Editing a minibinder against an archaeal Tfx family protein

The target was a Tfx family DNA-binding protein from Archaeoglobaceae, or possibly one domain of it.

Target sequence: MKVVDSLLTERQLEVYLRRLRGEKLEEIARDLGTTKSNISAIEKKAKRKIELAYNTVRLVEQLVDAQIVSIPPGIDLYEIPGIIYRKGDEMGIKIRYSGPELIKLLVERCGHKLRNREVTRQITVGIKENGEISLF

Starting binder: QLSLAELFLEELREQFEEYVAENADGENAPVLKQAEPYFDFYFGDDDDVVFDIDEELDEAFLEILDEVEELALDELAERLKARKAQ

Folding the sequences together gives this model.
């Protein structure tokens, strides 16, 4: 299911965009037939609603669309792609990276957790429904 | 049928109301009572209502909101995780 972020009124969106372009409160208030104080309040509302929607979508995407695989210390680096692919198969998802590409990502993103091809600290892999991978 | 953002806003309201109720007898009860209308100000759709923003109350409200947002996000995540498991 896609997330639809439609918390803003048309006026809130208009004020937000005009302020972002650098228009002054007095100019917007005159054009909309209201006060500077009212425009300032509308901008505050819009900014807060946008922040709420952004954080909500981000969190839900991480929790709903991803499976978490934990790679414990002691695992050989070259075993990790197989672990990821097996999890992908369980999900019915085609992982978007080849084995060599996964190794490259692991070294680039998690090299500080590796020593002589051995995992020294837990690596957390997020597998998204679209086959993308997140490494932590 | 509510969007995910609307579901979160609904949960956020519940967490905010619970926070106010839990602190109704506390040292900050007078401030909380005065800050309570700021929720409907910030998340409402009525852009013609005059609302006199007090800087101290606004700051107090936003601090509370940041705290309860974490609780609301955790609760929403738990609910959605339960739906996925079913």
């Amino acid at each position: 299911m896609k997330v639809v972020d439609s918390l803003l009124t048309e006026r809130q969106l208009e004020v937000y965009l005009r302020r972002l372009r650098g228009e002054k409160l007095e100019e917007i208030a005159r054009d909309l037939g209201t006060t500077k104080s009212n425009i300032s309040a509308i901008e505050k509302k819009a900014k807060r609603k946008i922040e709420l929607a952004y954080n909500t979508v981000r969190l839900v995407e991480q929790l709903v669309d991803a499976q978490i695989v934990s790679i414990p210390p002691g695992i050989d680096l070259y075993e990790i792609p197989g672990i990821i692919y097996r999890k992908g198969d369980e999900m019915g998802i085609k992982i978007r990276y080849s084995g060599p590409e996964l190794i490259k990502l692991l070294v680039e993103r998690c090299g500080h957790k590796l020593r002589n091809r051995e995992v020294t600290r837990q690596i957390t892999v997020g597998i998204k429904e679209n086959g993308e991978i997140s490494l932590f | 049928q509510l969007s995910l953002a609307e579901l979160f806003l609904e949960e956020l309201r519940e967490q905010f109301e619970e926070y106010v109720a839990e602190n109704a007898d506390g040292e900050n009860a007078p401030v909380l009572k005065q800050a309570e209308p700021y929720f409907d100000f910030y998340f409402g759709d009525d852009d013609d209502v005059v609302f006199d923003i007090d800087e101290e109350l606004d700051e107090a409200f936003l601090e509370i909101l940041d705290e309860v947002e974490e609780l609301a996000l955790d609760e929403l995540a738990e609910r959605l995780k339960a739906r996925k498991a079913q």

All structures and binding effects here are computed estimates that only experiments could confirm.

Once p.Phe8Leu + p.Tyr42Met + p.Asp58Glu was introduced, the predicted interaction with the target strengthened, and this mutant became the baseline. Leu8 kept the packing against target Leu52 and added Asn55, while Glu58 preserved a salt bridge to target Lys44. Met42 lay against target Lys44, Lys45 and Arg48, whereas tyrosine had missed Lys45. Flexible methionine may fit better among the greasy stems of these basic side chains, though no edit was tested alone.

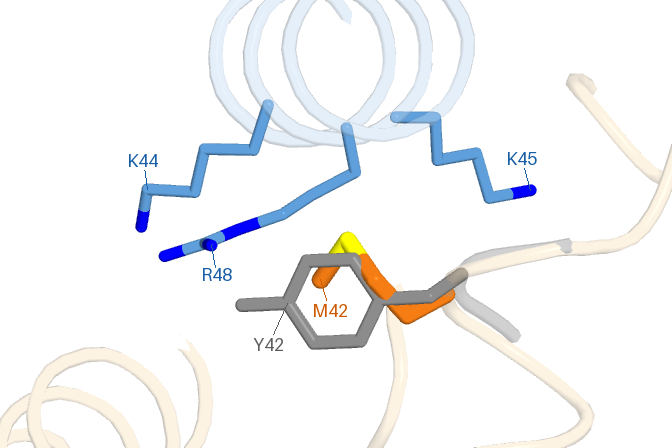
The p.Tyr42Met edit beside target Lys44, Lys45 and Arg48, with the old side chain gray, the new one orange and target residues blue. Here and below, any dashes link polar atoms that lie close in one sampled model; the text goes by what most predictions agree on, which may be fewer bonds.

For this baseline, p.Ala5His + p.Gly44Leu + p.Asp45Trp was predicted to hinder binding severely, and it was dropped. No reliable pose emerged. Binder Ala5 had only grazed the target, but the Gly44 backbone had hydrogen-bonded to target Gln12 and Lys49, and Asp45 had paired with target Lys2 and Lys49. Losing both glycine's backbone freedom and a negative charge plausibly disrupted this loop.

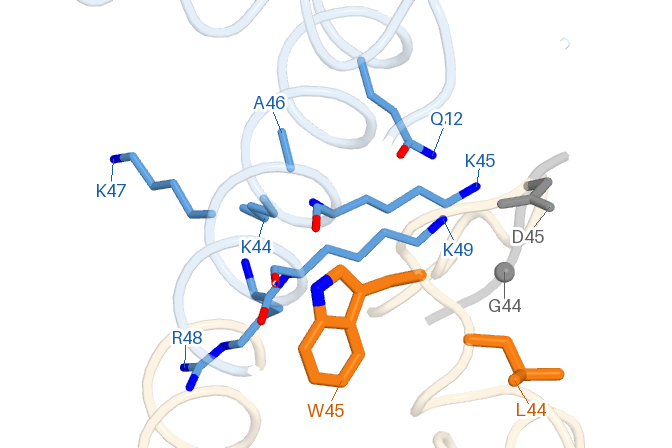
The p.Gly44Leu and p.Asp45Trp edits, laid onto the earlier pose near target Gln12, Lys45 and Lys49.

With p.Leu4Phe + p.Asp45Glu + p.Lys81Leu, the binder was expected to bind less tightly, so the baseline stood. The pose shifted, and Phe4 only brushed target Thr56, where leucine had packed against Leu59. Glu45 held the salt bridge to target Lys2 but lost Lys49, suggesting that side-chain length matters here as well as charge. Leu81 extended its packing from target Leu63 to Ile68 and Thr124, apparently without making up the difference.

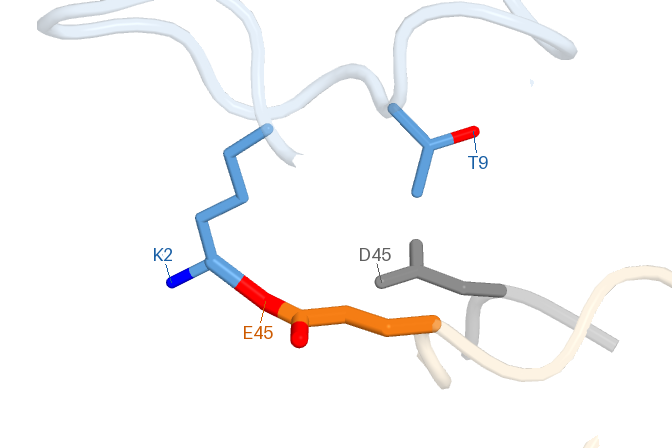
The p.Asp45Glu edit near target Lys2 and Thr9, with the old binder laid onto the new pose.

The computed effect of p.Phe43Tyr + p.Leu62Trp + p.Leu65Glu on binding was roughly nil, and the baseline was retained. All three edits faced target Arg48. Tyr43 added a hydrogen bond to it, Glu65 replaced packing with a salt bridge, and Trp62 packed against it but lost a backbone hydrogen bond. Arginine accepts both polar and nonpolar partners, so these trades may have evened out.

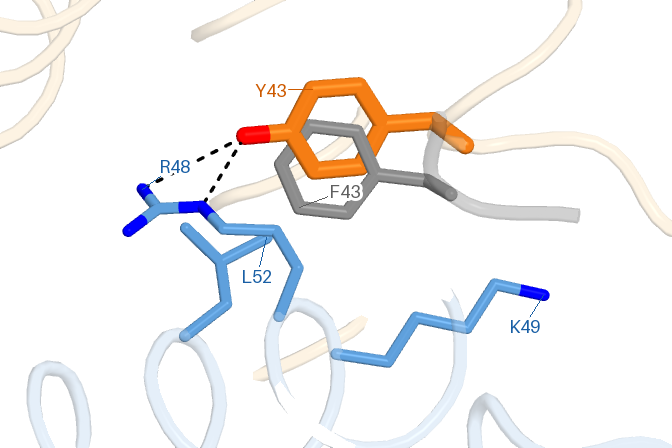
The p.Phe43Tyr edit near target Arg48, Lys49 and Leu52, with the old binder laid onto the new pose.

For p.Asp48Glu + p.Leu62Asp + p.Lys81Val, the model indicated improved binding, making this the new baseline. In a shifted pose, Asp62 formed salt bridges with target Lys44 and Arg48, a natural match for that positive patch. Val81 packed against target Leu63 and Ile68, while binder Glu48 made no lasting contact. Leucine at 81 had also reached Ile68 in a mutant that fared worse, so that contact alone was no guarantee.

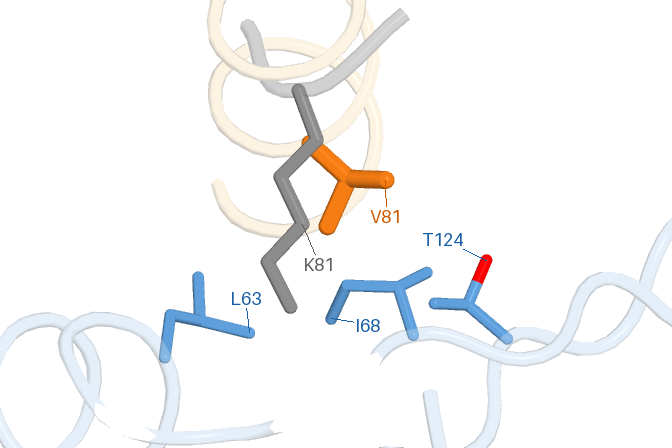
The p.Lys81Val edit near target Leu63, Ile68 and Thr124, with the old binder laid onto the new pose.

Putting p.Glu75Gln + p.Leu76Glu + p.Ala77Met in the binder likely made it a poorer binder than the baseline, and it was set aside. Gln75 gave up a salt bridge to target Arg121, and Glu76 put a charge against the nonpolar target Leu59. Met77 added target Leu63 to alanine's contacts with Leu59 and Phe136, but its bulk may have been awkward there.

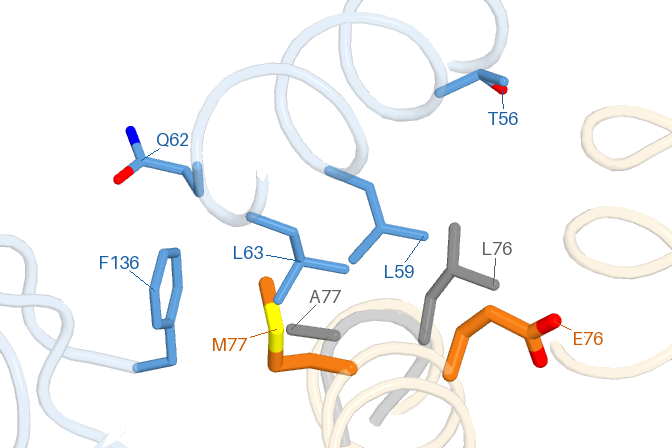
The p.Leu76Glu and p.Ala77Met edits near target Leu59, Leu63 and Phe136.

Once p.Arg13Asp + p.Gln34Asn + p.Phe41Asp was in place, the modelled interaction weakened, leaving the baseline unchanged. Binder positions 13 and 34 had no stable target contact before or after. Phe41 had packed against target Ala41 and Lys45 and made a backbone hydrogen bond to Lys45, whereas Asp41 offered only a salt bridge to that lysine. Even beside a positive residue, the ring's packing seemed worth more than a charge.

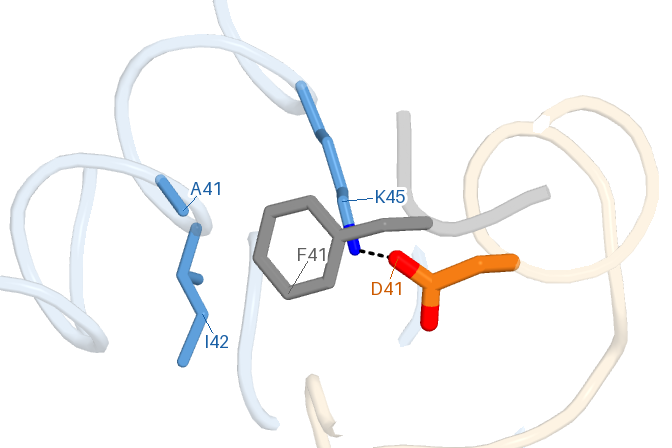
The p.Phe41Asp edit near target Ala41, Ile42 and Lys45.

For this binder, p.Leu9Ala + p.Leu65Pro + p.Glu75Leu greatly hindered predicted binding and was discarded. The complex could not be modelled with confidence. Binder Leu9 had packed against target Leu7, Leu65 against Arg48, and Glu75 had paired with Arg121. Since glutamate at 65 had been tolerated, proline's tendency to break a helix was a likelier culprit than the mere loss of leucine.

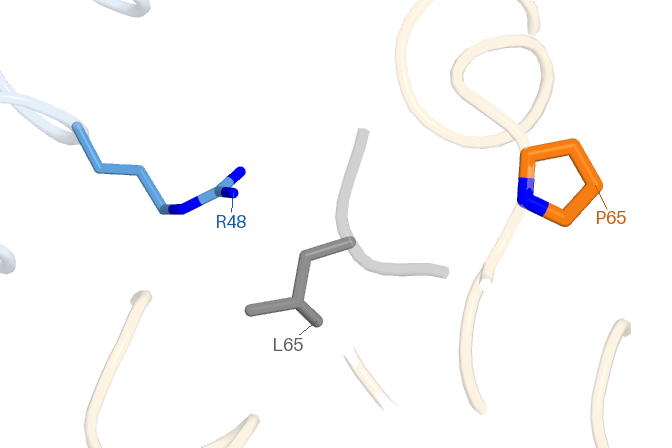
The p.Leu65Pro edit, laid onto the earlier pose beside target Arg48.

With p.Met42Trp + p.Asp45Phe + p.Glu75Tyr, the binder was expected to bind far less tightly, and the baseline stayed. Trp42 kept target Lys45 and Arg48 but lost Lys44. Phe45 packed against target Lys2 and Thr9, giving up the Lys49 salt bridge and a backbone hydrogen bond to Gln12. Tyr75 no longer engaged target Arg121. Swapping acids for rings probably suited this basic surface badly.

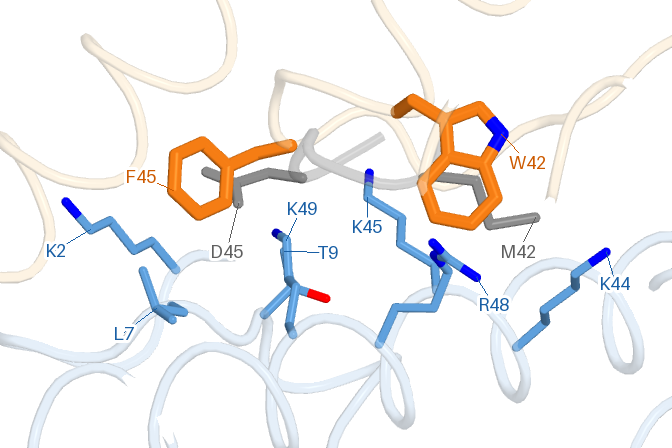
The p.Met42Trp and p.Asp45Phe edits near target Lys2, Thr9, Lys44, Lys45, Arg48 and Lys49, with the old binder laid onto the new pose.

The computed effect of p.Glu11Ala + p.Glu70Arg + p.Leu71Asp was favorable, and the mutant took over as baseline. None of the old residues had held a consistent target contact, and neither did Ala11. Arg70 now packed against target His112, and Asp71 took over the salt bridge to target Arg121 from binder Glu75. The helix may have gained from presenting its acid a turn earlier, from the histidine contact, or from both.

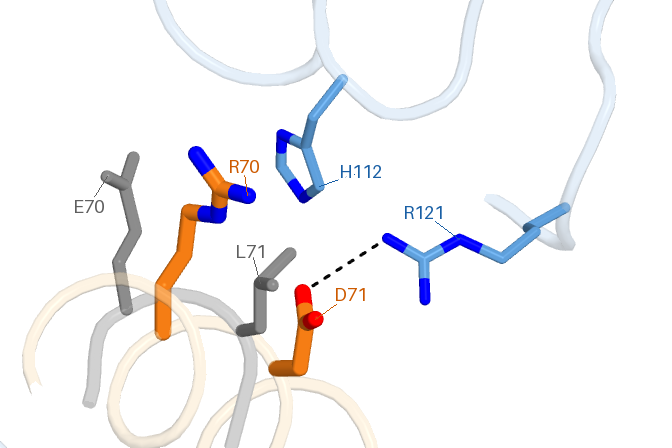
The p.Glu70Arg and p.Leu71Asp edits near target His112 and Arg121.

For p.Asp46Ser + p.Val49Pro + p.Ile53Glu, the model pointed to impaired binding, so these edits were not kept. Ser46 preserved the backbone hydrogen bond to target Lys45, Pro49 packed against target Asn38 where valine had just skimmed it, and Glu53 grazed target Ser37. These contacts did not explain the decline, although elsewhere binder Tyr38 and Met42 both lost touch with target Lys44.

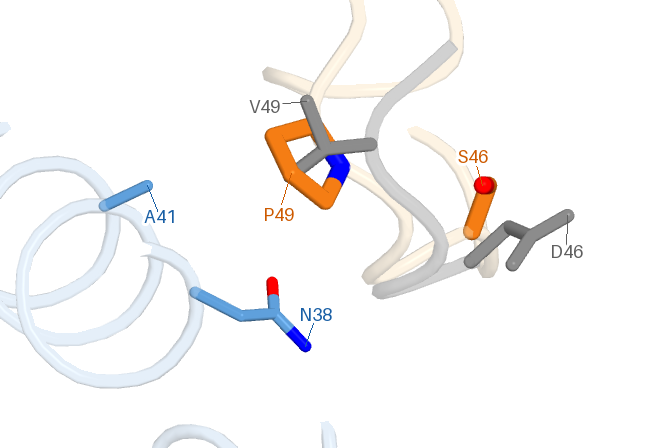
The p.Asp46Ser and p.Val49Pro edits near target Asn38 and Ala41.

Carrying p.Glu27Ala + p.Met42Tyr + p.Arg70Gln, the binder was likely much poorer than the baseline, which remained. Binder position 27 stayed out of contact, and Gln70 still packed against target His112. The restored Tyr42 reached only target Arg48, losing Lys44 and Lys45. That fitted the earlier hints that methionine suits this spot better than a large ring.

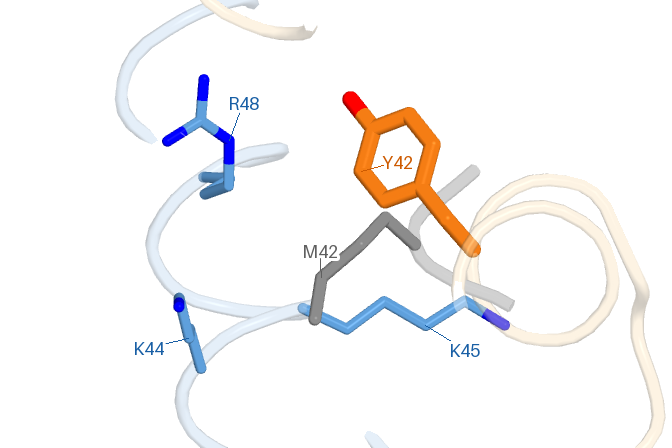
The p.Met42Tyr edit near target Lys44, Lys45 and Arg48.

Once p.Leu65Phe + p.Asp71Ser + p.Ala77Leu was introduced, the predicted interaction weakened sharply, and the mutant was dropped. Phe65 lost most of the packing against target Arg48, and neutral Ser71 could not keep the salt bridge to target Arg121. Leu77 added target Leu63 and Thr124 to its neighbors. As with methionine, a larger residue at 77 touched more of the target without rescuing the mutant.

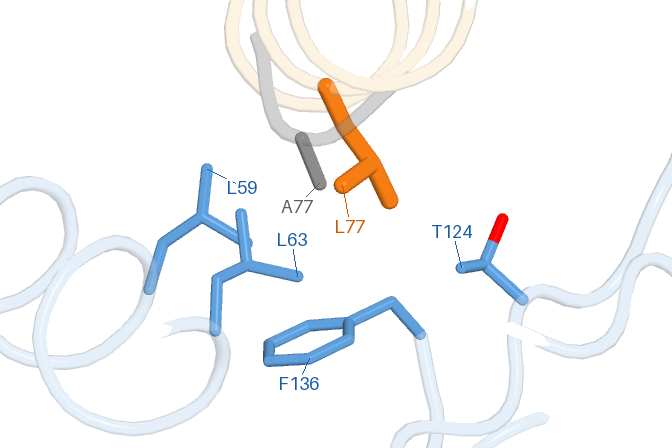
The p.Ala77Leu edit near target Leu59, Leu63, Thr124 and Phe136.

For this binder, p.Asp47Phe + p.Val49Phe + p.Leu73Tyr was predicted to hurt binding badly and was not adopted. Asp47 had hydrogen-bonded to target Gln12, packed against Ile42 and paired with Lys45, and Phe47 kept none of this. Phe49 scarcely met the target. Tyr73 gained target Asn55 and a hydrogen bond to the Leu52 backbone but lost Leu59. The missing aspartate looked like the largest cost.

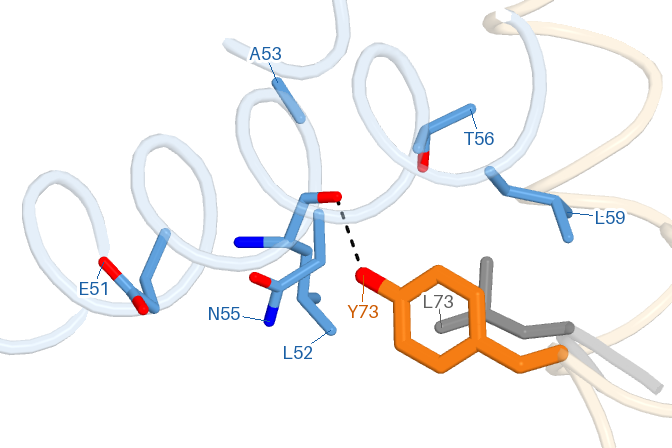
The p.Leu73Tyr edit near target Leu52, Asn55, Thr56 and Leu59.

With p.Phe43Trp + p.Asp47Asn + p.Asp62Trp, binding was expected to be much looser, so the baseline held. Trp43 lost phenylalanine's packing against target Arg48 and Leu52, and Trp62 replaced the salt bridges to target Lys44 and Arg48 with packing. Asn47, nearly the same shape as aspartate, made only glancing contact with target Thr9, Glu10 and Arg11, suggesting that charge held this residue in place.

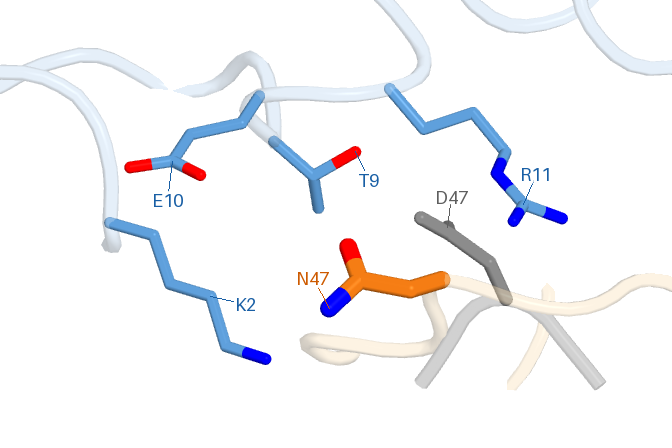
The p.Asp47Asn edit near target Thr9, Glu10 and Arg11, with the old binder laid onto the new pose.

The modelled effect of p.Leu9Gln + p.Met42Arg + p.Leu73Phe was strongly unfavorable, and the baseline was kept. Gln9 still lay against target Leu7. Arg42 gave up methionine's packing and brought a positive charge close to target Arg48, where repulsion would be expected. Phe73, like tyrosine before it, traded target Leu59 for Asn55, hinting that a ring sits differently from leucine here.

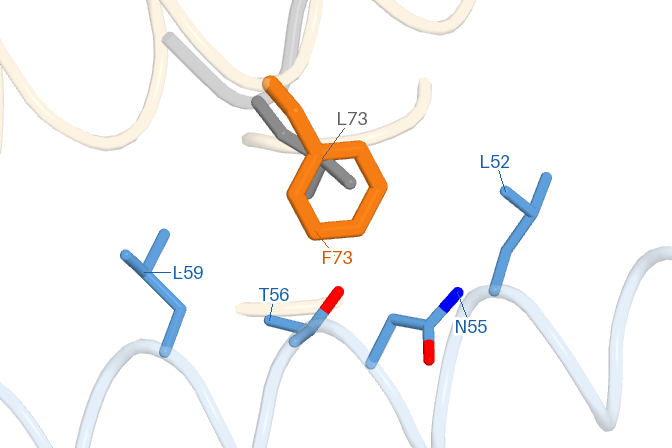
The p.Leu73Phe edit near target Leu52, Asn55, Thr56 and Leu59.

For p.Phe41Gly + p.Asp47Gln + p.Glu78Leu, the model indicated heavily impaired binding, and the edits were left out. Gly41 had no side chain to cover target Ala41 and Lys45, and Gln47 lost aspartate's contacts with target Gln12, Ile42 and Lys45. Leu78 gained packing against target Gln122, probably small compensation for stripping two partners from Lys45.

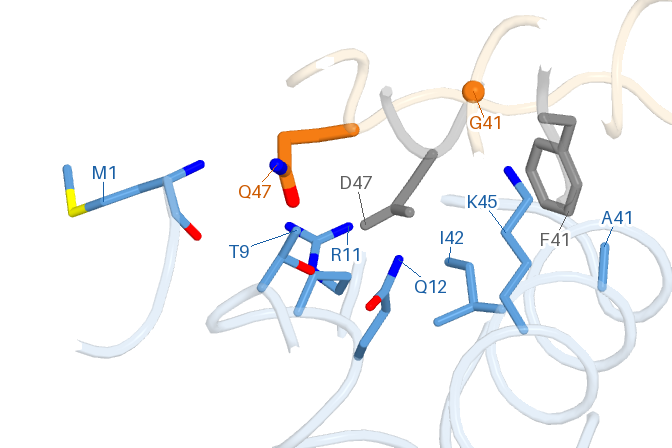
The p.Phe41Gly and p.Asp47Gln edits near target Gln12, Ala41, Ile42 and Lys45.

The best design overall combined p.Phe8Leu + p.Glu11Ala + p.Tyr42Met + p.Asp48Glu + p.Asp58Glu + p.Leu62Asp + p.Glu70Arg + p.Leu71Asp + p.Lys81Val. It was predicted to bind far better than the starting binder, with a confidently modelled interface.

Final binder: QLSLAELLLEALREQFEEYVAENADGENAPVLKQAEPYFDFMFGDDDEVVFDIDEELEEAFDEILDEVERDALDELAERLVARKAQ

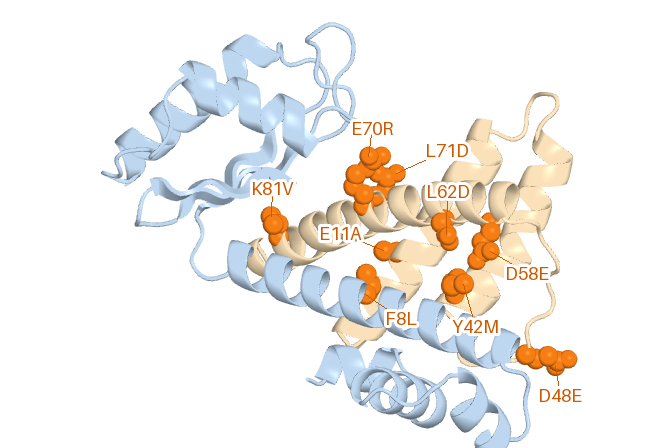
The final complex, with the target pale blue, the binder pale orange and side chains that differ from the start shown as orange spheres.

Although edits always came in groups, the predictions favored a consistent pattern. The target's basic patch of Lys44, Lys45 and Arg48 was best met by acids at binder positions 47, 58, 62, 66 and 69, together with packing from Phe41, Met42, Phe43 and Leu65. The favored loop kept Gly44, Asp45 and Asp47, facing target Thr9, Gln12, Lys45 and Lys49. Farther along, binder Asp71 and Asp74 paired with target Arg121 and Lys113, and Arg70 rested against His112.

On the target's nonpolar stretch of Leu7, Leu52, Leu59, Leu63, Ile68 and Phe136, the predictions favored modest aliphatic side chains: binder leucines at 4, 8, 9, 12, 73 and 80, alanine at 77 and valine at 81. They argued against neutralizing binder Asp47, replacing Asp45, removing the ring at 41, putting a ring or positive charge at 42, enlarging 73 or 77, and placing proline in the helix at 65.